# Exploring an antibody interface with the Docking protein 2 PTB domain

The target, the IRS-type PTB domain of human Docking protein 2: PHKEFAVTMRPTEASERCHLRGSYTLRAGESALELWGGPEPGTQLYDWPYRFLRRFGRDKVTFSFEAGRRCVSGEGNFEFETRQGNEIFLALEEAISAQKNAAPAT

The starting antibody Fv: VH: QVQLQESGPGLVKPSQTLSLTCSFSGFSLSTSGMEVGWIRQPSGKGLEWLAYIDWDDDKKYNPSLKSRLTISKDTSKNQVSLKITSVTAADTAVYFCARGYWGVIDYWGQGTLVTVSS VL: DIQMTQSTSSLSASVGDRVTITCRASQRIYNRLAWYQQKPGKAVKLLIYYADTLKSGVPSRFSGSGSGTDYTLTISSLQQEDFATYFCQQYSSTPFTFGQGTKLEIK

Computed backbone of the complex, before any changes:
Amino acid sequence: PHKEFAVTMRPTEASERCHLRGSYTLRAGESALELWGGPEPGTQLYDWPYRFLRRFGRDKVTFSFEAGRRCVSGEGNFEFETRQGNEIFLALEEAISAQKNAAPAT
Amino acid sequence: QVQLQESGPGLVKPSQTLSLTCSFSGFSLSTSGMEVGWIRQPSGKGLEWLAYIDWDDDKKYNPSLKSRLTISKDTSKNQVSLKITSVTAADTAVYFCARGYWGVIDYWGQGTLVTVSS
Amino acid sequence: DIQMTQSTSSLSASVGDRVTITCRASQRIYNRLAWYQQKPGKAVKLLIYYADTLKSGVPSRFSGSGSGTDYTLTISSLQQEDFATYFCQQYSSTPFTFGQGTKLEIK
């Protein structure tokens, strides 16, 4: 099954803070969403562990998520232009459902 | 069977601190994706979101009340508390606690009326 | 802050009618939109989330649609128990905000 998606970053406060503009590959990994791209193909720029995401959104032309404060990107909303929003959402739900919850020890 | 129940003082005098407790069952606030928050509804008016606290101890507040709000949790007791300082008549409302899961508020308590009156 | 507007504050209808309630966001919310039903003396009930996903246990006569800033709740054949107040809510960014509500009344 294909778990990689071509996306275009939409400007948000969070994406501008991270200096993310233009086109990327979003990959639904085992434990995190991963952003790949840049001047060299195959360069991983960020990951967002699923346990630190807050909420998700999609429509016919977008996919988005809110990163929590523990993400390396810092917190905030990341939005992508894509026509594969439903496919990304399904891949994300499958990965979250398969992953053990990693609650912090007290 | 997810359940949430609010408890509060019923009547509070102006300038005092309003303290509310949400007791819940059927889920744990230590589960990834879980949050518990507070929403209020003044009589005959709309719903106003106040705050949440999540499984990772992240806290968000409505900025219109931010300096007056404190949310906290006791995960071992399945409780979340909200304090509102310096109350006025404008704080008279029904107060709801509610559970969110991955951002979606999916279960609400019945609400508790708090009246601010001298 | 994202403002949510329900342009109709009350709506009269009869059992069996098709009813449409609209909700507009002041900016794009990426289908992070929920619909709630509120009846006096009862807990508020989630009907729809992600703009178009029906909550488990909610009757299939309820549906949601929309994208961008414009969203719609539809009741395809109104039942006696559907007379209530309906709120939309965005969860795209804090503070989370609700529409003013649409009260659905018996004609």

Numbering runs sequentially along each chain. Antibody residues carry a VH or VL prefix, and unprefixed residues belong to the target.

The site centred on a strand running from R54 to R58. Initially, CDR-H2 aspartates paired with R54 and the loop residues R69 and R70, while VH W102 rested against hydrophobic L53, F56 and I96. CDR-L1 lay across G57, S64 and E79.

All structures and binding effects described here were predicted computationally, and none was measured.

## 1. VL Y30N + VL R32K

Predicted binding was much stronger with these CDR-L1 substitutions, and the variant became the incumbent, the best design so far. VL N30 kept hydrogen bonds to E79 and the R58 backbone, adding others to T62 and S64. VL K32 still touched F56, G57 and S64 but lost several of arginine's contacts. Neither substitution could be credited separately.

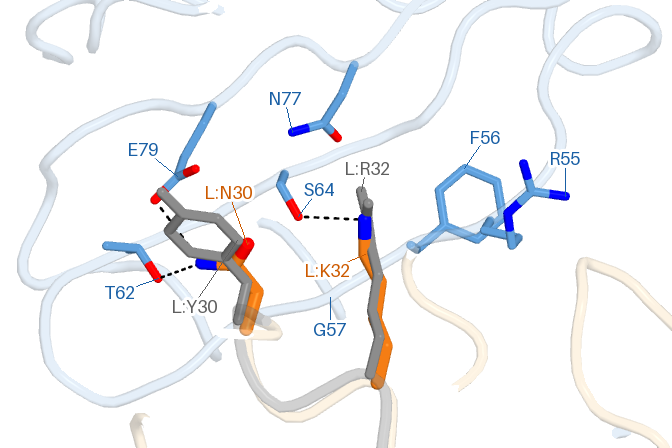
VL Y30N + VL R32K near G57, T62, S64 and E79, with old side chains gray, new ones orange and target residues blue. Only one of the repeated predictions is pictured each time, with dashes for its possible hydrogen bonds; the description keeps to bonds found in a majority of the models.

## 2. VL Y50I + VL Y91Q

This pair was predicted to be neutral, so the incumbent stayed. In CDR-L2, VL I50 preserved packing against F89, while in CDR-L3, VL Q91 largely let go of R55. A salt bridge gained between VH E35 and R55 may have compensated.

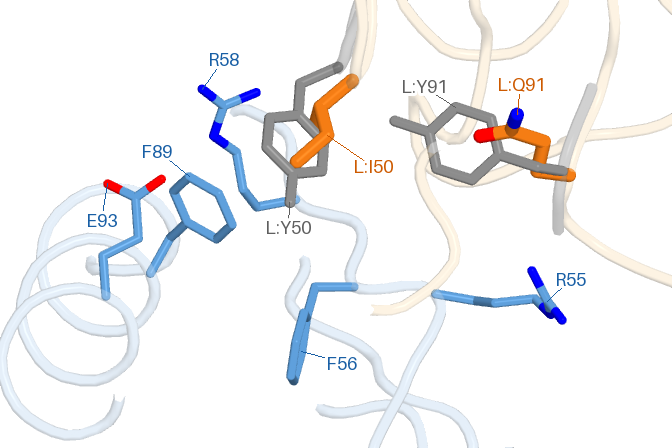
VL Y50I + VL Y91Q with R55, R58 and F89.

## 3. VL K32L

The modelled interface improved, and leucine was carried forward. It packed against F56 and G57 as lysine had, without the hydrogen bond to S64. An uncharged side chain may have been easier to bury beside this arginine-rich strand, although new CDR-H3 contacts with the target's C-terminal tail could also have contributed.

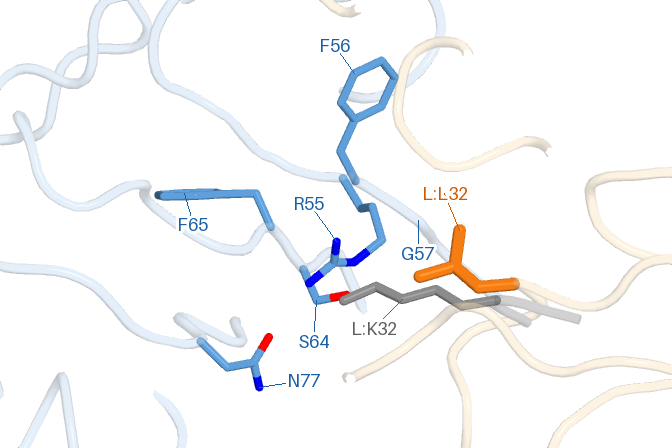
VL K32L beside F56, G57 and S64.

## 4. VH K60S + VH W102F

The variant badly underperformed the incumbent in silico. VH K60 in CDR-H2 had formed a salt bridge with E75, and VH W102 in CDR-H3 had contacted R51, L53, F56 and I96. The altered antibody could not be placed reliably, leaving the cause unresolved.

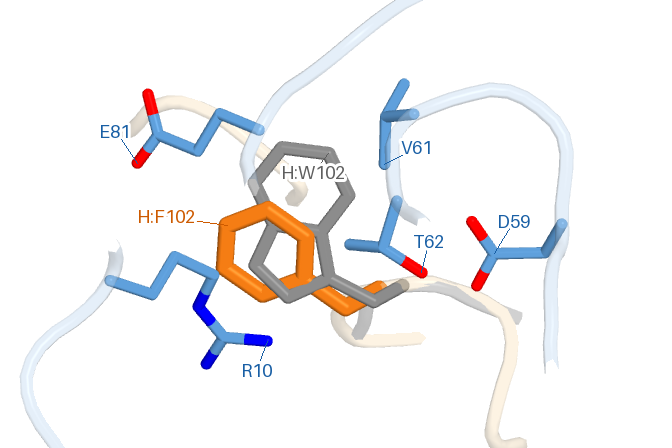
VH W102F, with the old binder overlaid on the new pose, near R10, D59 and T62.

## 5. VL S93E

This CDR-L3 substitution was expected to hurt and was dropped. Serine had only grazed R55 and E66, and glutamate found no stable partner. Acidic E66 may have offset any attraction to R55.

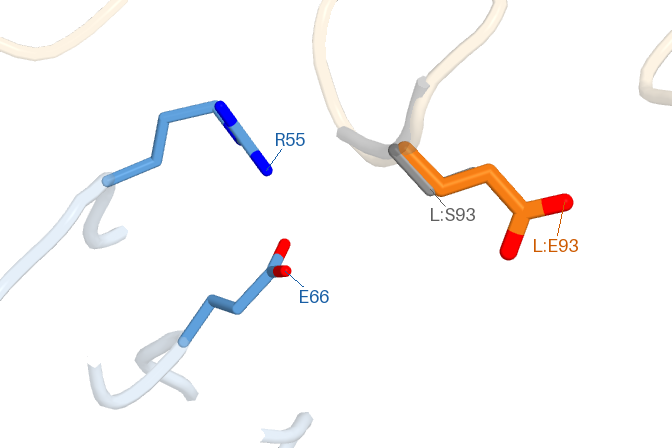
VL S93E with R55 and E66.

## 6. VL L32F

Predicted binding was weaker, so leucine stayed. Phenylalanine extended the packing from F56 and G57 to R55 and S64, while VH W102 lost contact with I96. The larger ring may have covered polar groups without offering them a hydrogen bond.

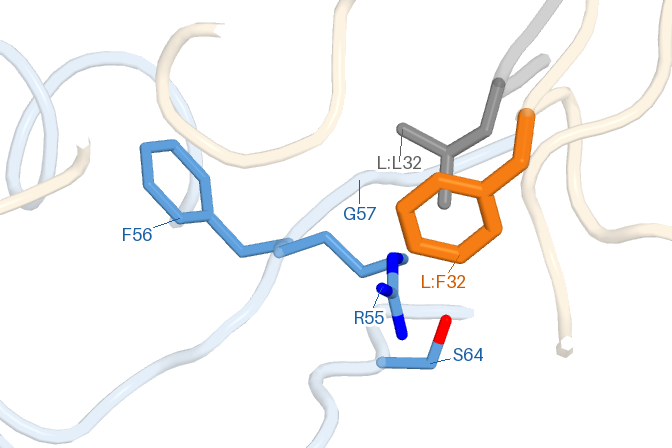
VL L32F beside R55, F56, G57 and S64.

## 7. VL L32Y

The tyrosine variant outperformed the incumbent in silico and replaced it. Its ring packed against R55 as well as F56 and G57, and it hydrogen-bonded to the S64 side chain and the G57 and S64 backbones. Since phenylalanine lacks only the hydroxyl, a ring here apparently paid off when it also satisfied nearby polar groups.

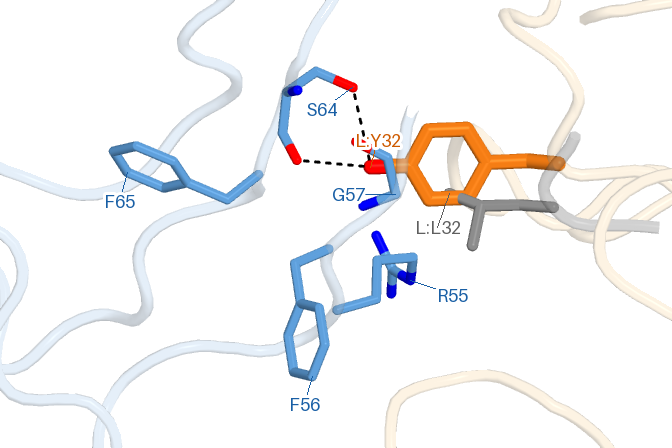
VL L32Y among R55, F56, G57 and S64.

## 8. VL Y32F + VL F96W

The modelled interface deteriorated sharply, and both substitutions were discarded. VL F32 kept the packing but lost tyrosine's hydrogen bonds, while VL W96 in CDR-L3 lay against R55 as phenylalanine had. This fitted a role for the hydroxyl, though tryptophan's bulk could have shared the blame.

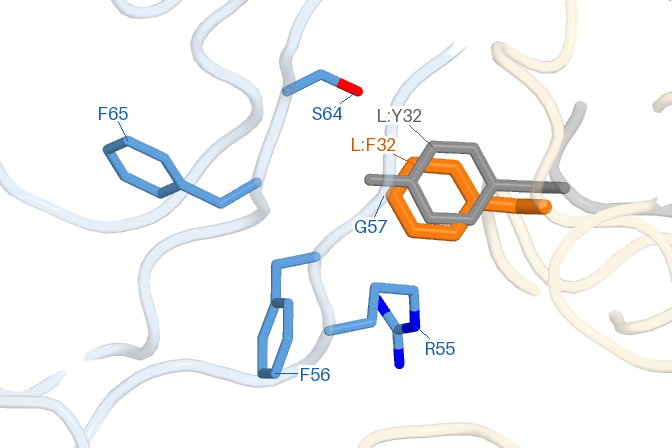
VL Y32F next to F56, G57 and S64.

## 9. VH W55D

This CDR-H2 substitution was predicted to be deleterious and was not kept. Tryptophan had packed against R51, whereas aspartate made no lasting contact. A broad aromatic face seemed to suit that arginine better than a short, oppositely charged side chain.

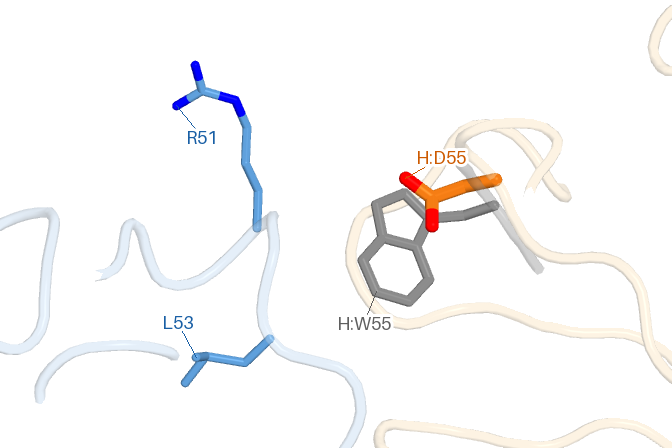
VH W55D near R51 and L53.

## 10. VL N30Y

Restoring the starting tyrosine made predicted binding much weaker, so asparagine remained. Both residues hydrogen-bonded to E79, and tyrosine added packing against T62 and E79, so the local contacts did not explain the drop. The reversion did isolate a preference for VL N30, at least alongside VL Y32.

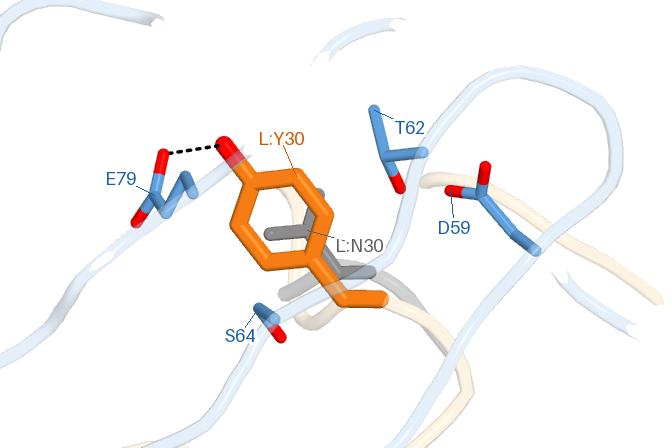
VL N30Y with D59, T62 and E79.

## 11. VH Y52W + VL Y32Q

Together these were expected to hurt considerably, and the incumbent held. VH W52 in CDR-H2 only brushed R55, to which tyrosine had hydrogen-bonded. VL Q32 bonded to the F56 backbone but gave up the bonds to G57 and S64 and the packing against R55. Either loss could have mattered.

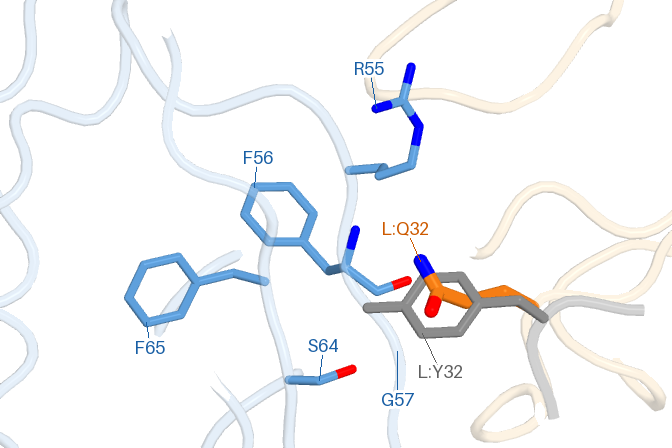
VL Y32Q beside R55, F56, G57 and S64.

## 12. VH K60D

The charge reversal was predicted to be strongly deleterious and was rejected. It removed a positive charge near R54, but aspartate gained no consistent contact. Nearby, VH Y52 lost its hydrogen bond to R55 and VH D58 its packing against R69, suggesting a wider disturbance of CDR-H2.

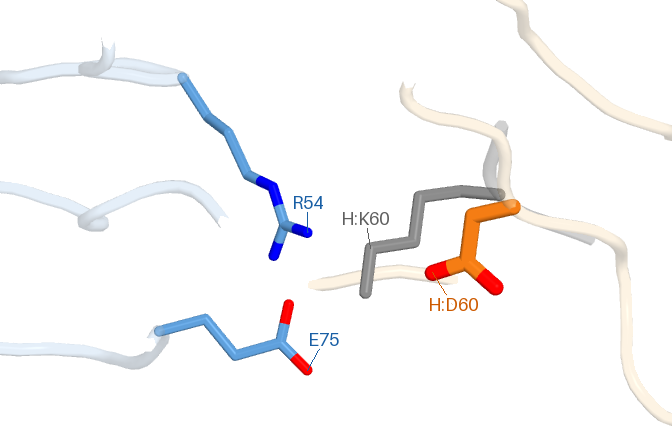
VH K60D with R54 and E75.

## 13. VH D58W + VL Y50L

Predicted binding was essentially unchanged, and the incumbent stayed. In CDR-H2, VH W58 traded salt bridges with R54 and R69 for packing against both and E75. VL L50 still touched G57 and F89, and a backbone hydrogen bond to R58 replaced the bond to F56. Gains and losses may have cancelled.

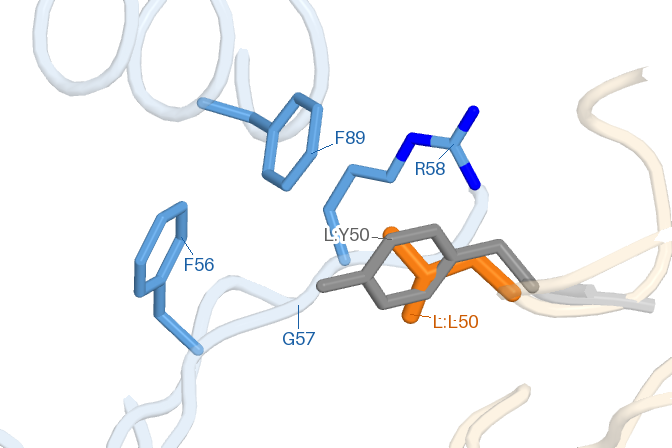
VL Y50L near F56, G57, R58 and F89.

## 14. VL N31D

This CDR-L1 variant roughly matched the incumbent in silico and was not adopted. Aspartate touched D59 as asparagine had, now bringing two negative charges together. A salt bridge gained between VL D52 and R58 may have balanced the repulsion.

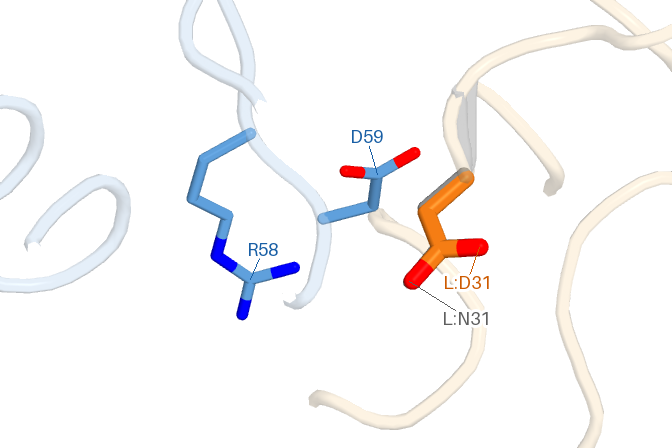
VL N31D beside R58 and D59.

## 15. VH G103D + VL F96Y

The modelled interface deteriorated severely, and the pair was dropped. VH G103 in CDR-H3 had skimmed R54 and R55, and VL F96 had packed against R55. Both replacements added bulk and polarity there, but without a dependable pose, crowding remained only a guess.

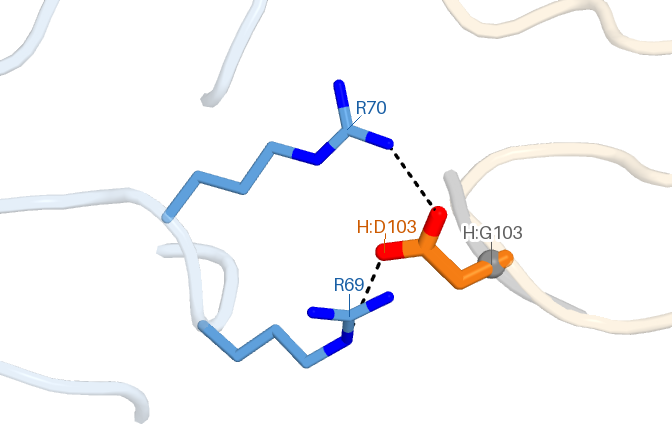
VH G103D, with the old binder overlaid on the new pose, near R69 and R70.

## 16. VH D58Y

Tyrosine underperformed in silico, leaving aspartate in place. It packed against R54 and hydrogen-bonded to it, but forfeited the salt bridges to R54 and R69. Tryptophan had retained contact with R69 in the neutral variant 13, so losing that contact may have mattered, although the second substitution there blurred the comparison.

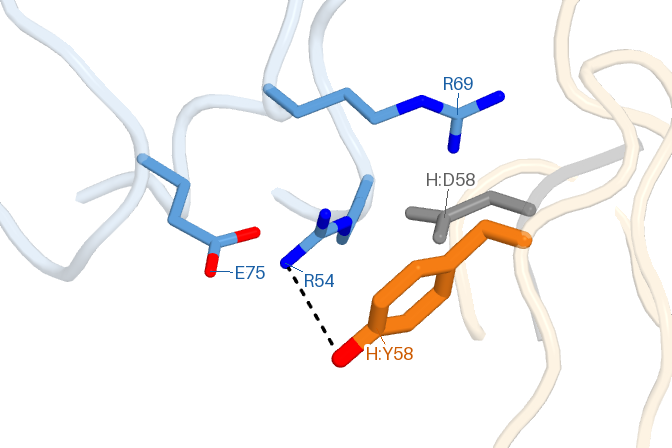
VH D58Y with R54, R69 and E75.

## 17. VH W102F

On its own, this substitution gave weaker predicted binding and was set aside. Phenylalanine touched the same L53, F56 and I96 as tryptophan, but its smaller ring probably covered that hydrophobic patch less fully.

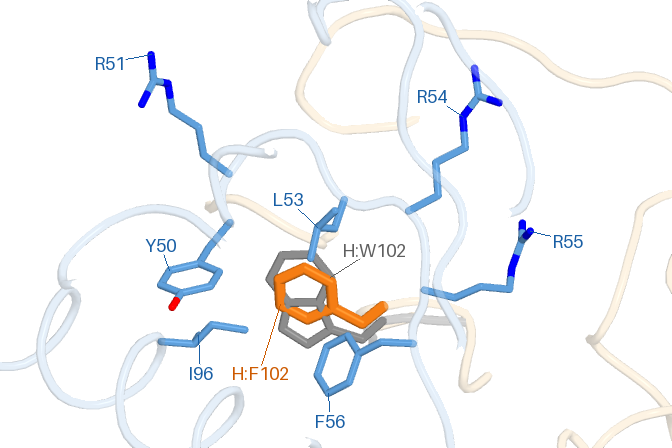
VH W102F against L53, F56 and I96.

## The resulting design

Variant 7 was the overall best. It differed from the start by VL Y30N + VL R32Y and had a confidently modelled interface, with much stronger predicted binding than the starting Fv.

Its sequence: VH: QVQLQESGPGLVKPSQTLSLTCSFSGFSLSTSGMEVGWIRQPSGKGLEWLAYIDWDDDKKYNPSLKSRLTISKDTSKNQVSLKITSVTAADTAVYFCARGYWGVIDYWGQGTLVTVSS VL: DIQMTQSTSSLSASVGDRVTITCRASQRINNYLAWYQQKPGKAVKLLIYYADTLKSGVPSRFSGSGSGTDYTLTISSLQQEDFATYFCQQYSSTPFTFGQGTKLEIK

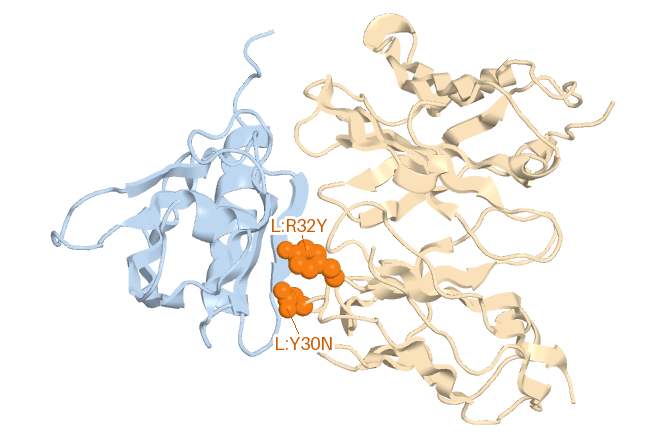
The final complex, with the target pale blue, the binder pale orange and the side chains from VL Y30N + VL R32Y as orange spheres.

## What this target wants from a binder

The predictions favored CDR-L1 side chains that combined fit with hydrogen bonding: a compact asparagine at VL 30 near E79, and a tyrosine at VL 32 lying over R55 to G57 and bonding to S64. They also favored tryptophan at VH 102 against L53, F56 and I96, and at VH 55 against R51.

The best model held R54, R69 and R70 with VH D56 and VH D58, although the former was never varied and the latter gave way to tryptophan in a neutral pair. VH Y52 and VL F96 engaged R55, and every variant enlarging either fared much worse, always with a second substitution present. VL 50, against F89, accepted aliphatic side chains in neutral pairs.

The predictions argued against tyrosine at VL 30, phenylalanine at VL 32 or VH 102, and adding acids simply because the site is rich in arginine. No variant with a new aspartate or glutamate improved predicted binding.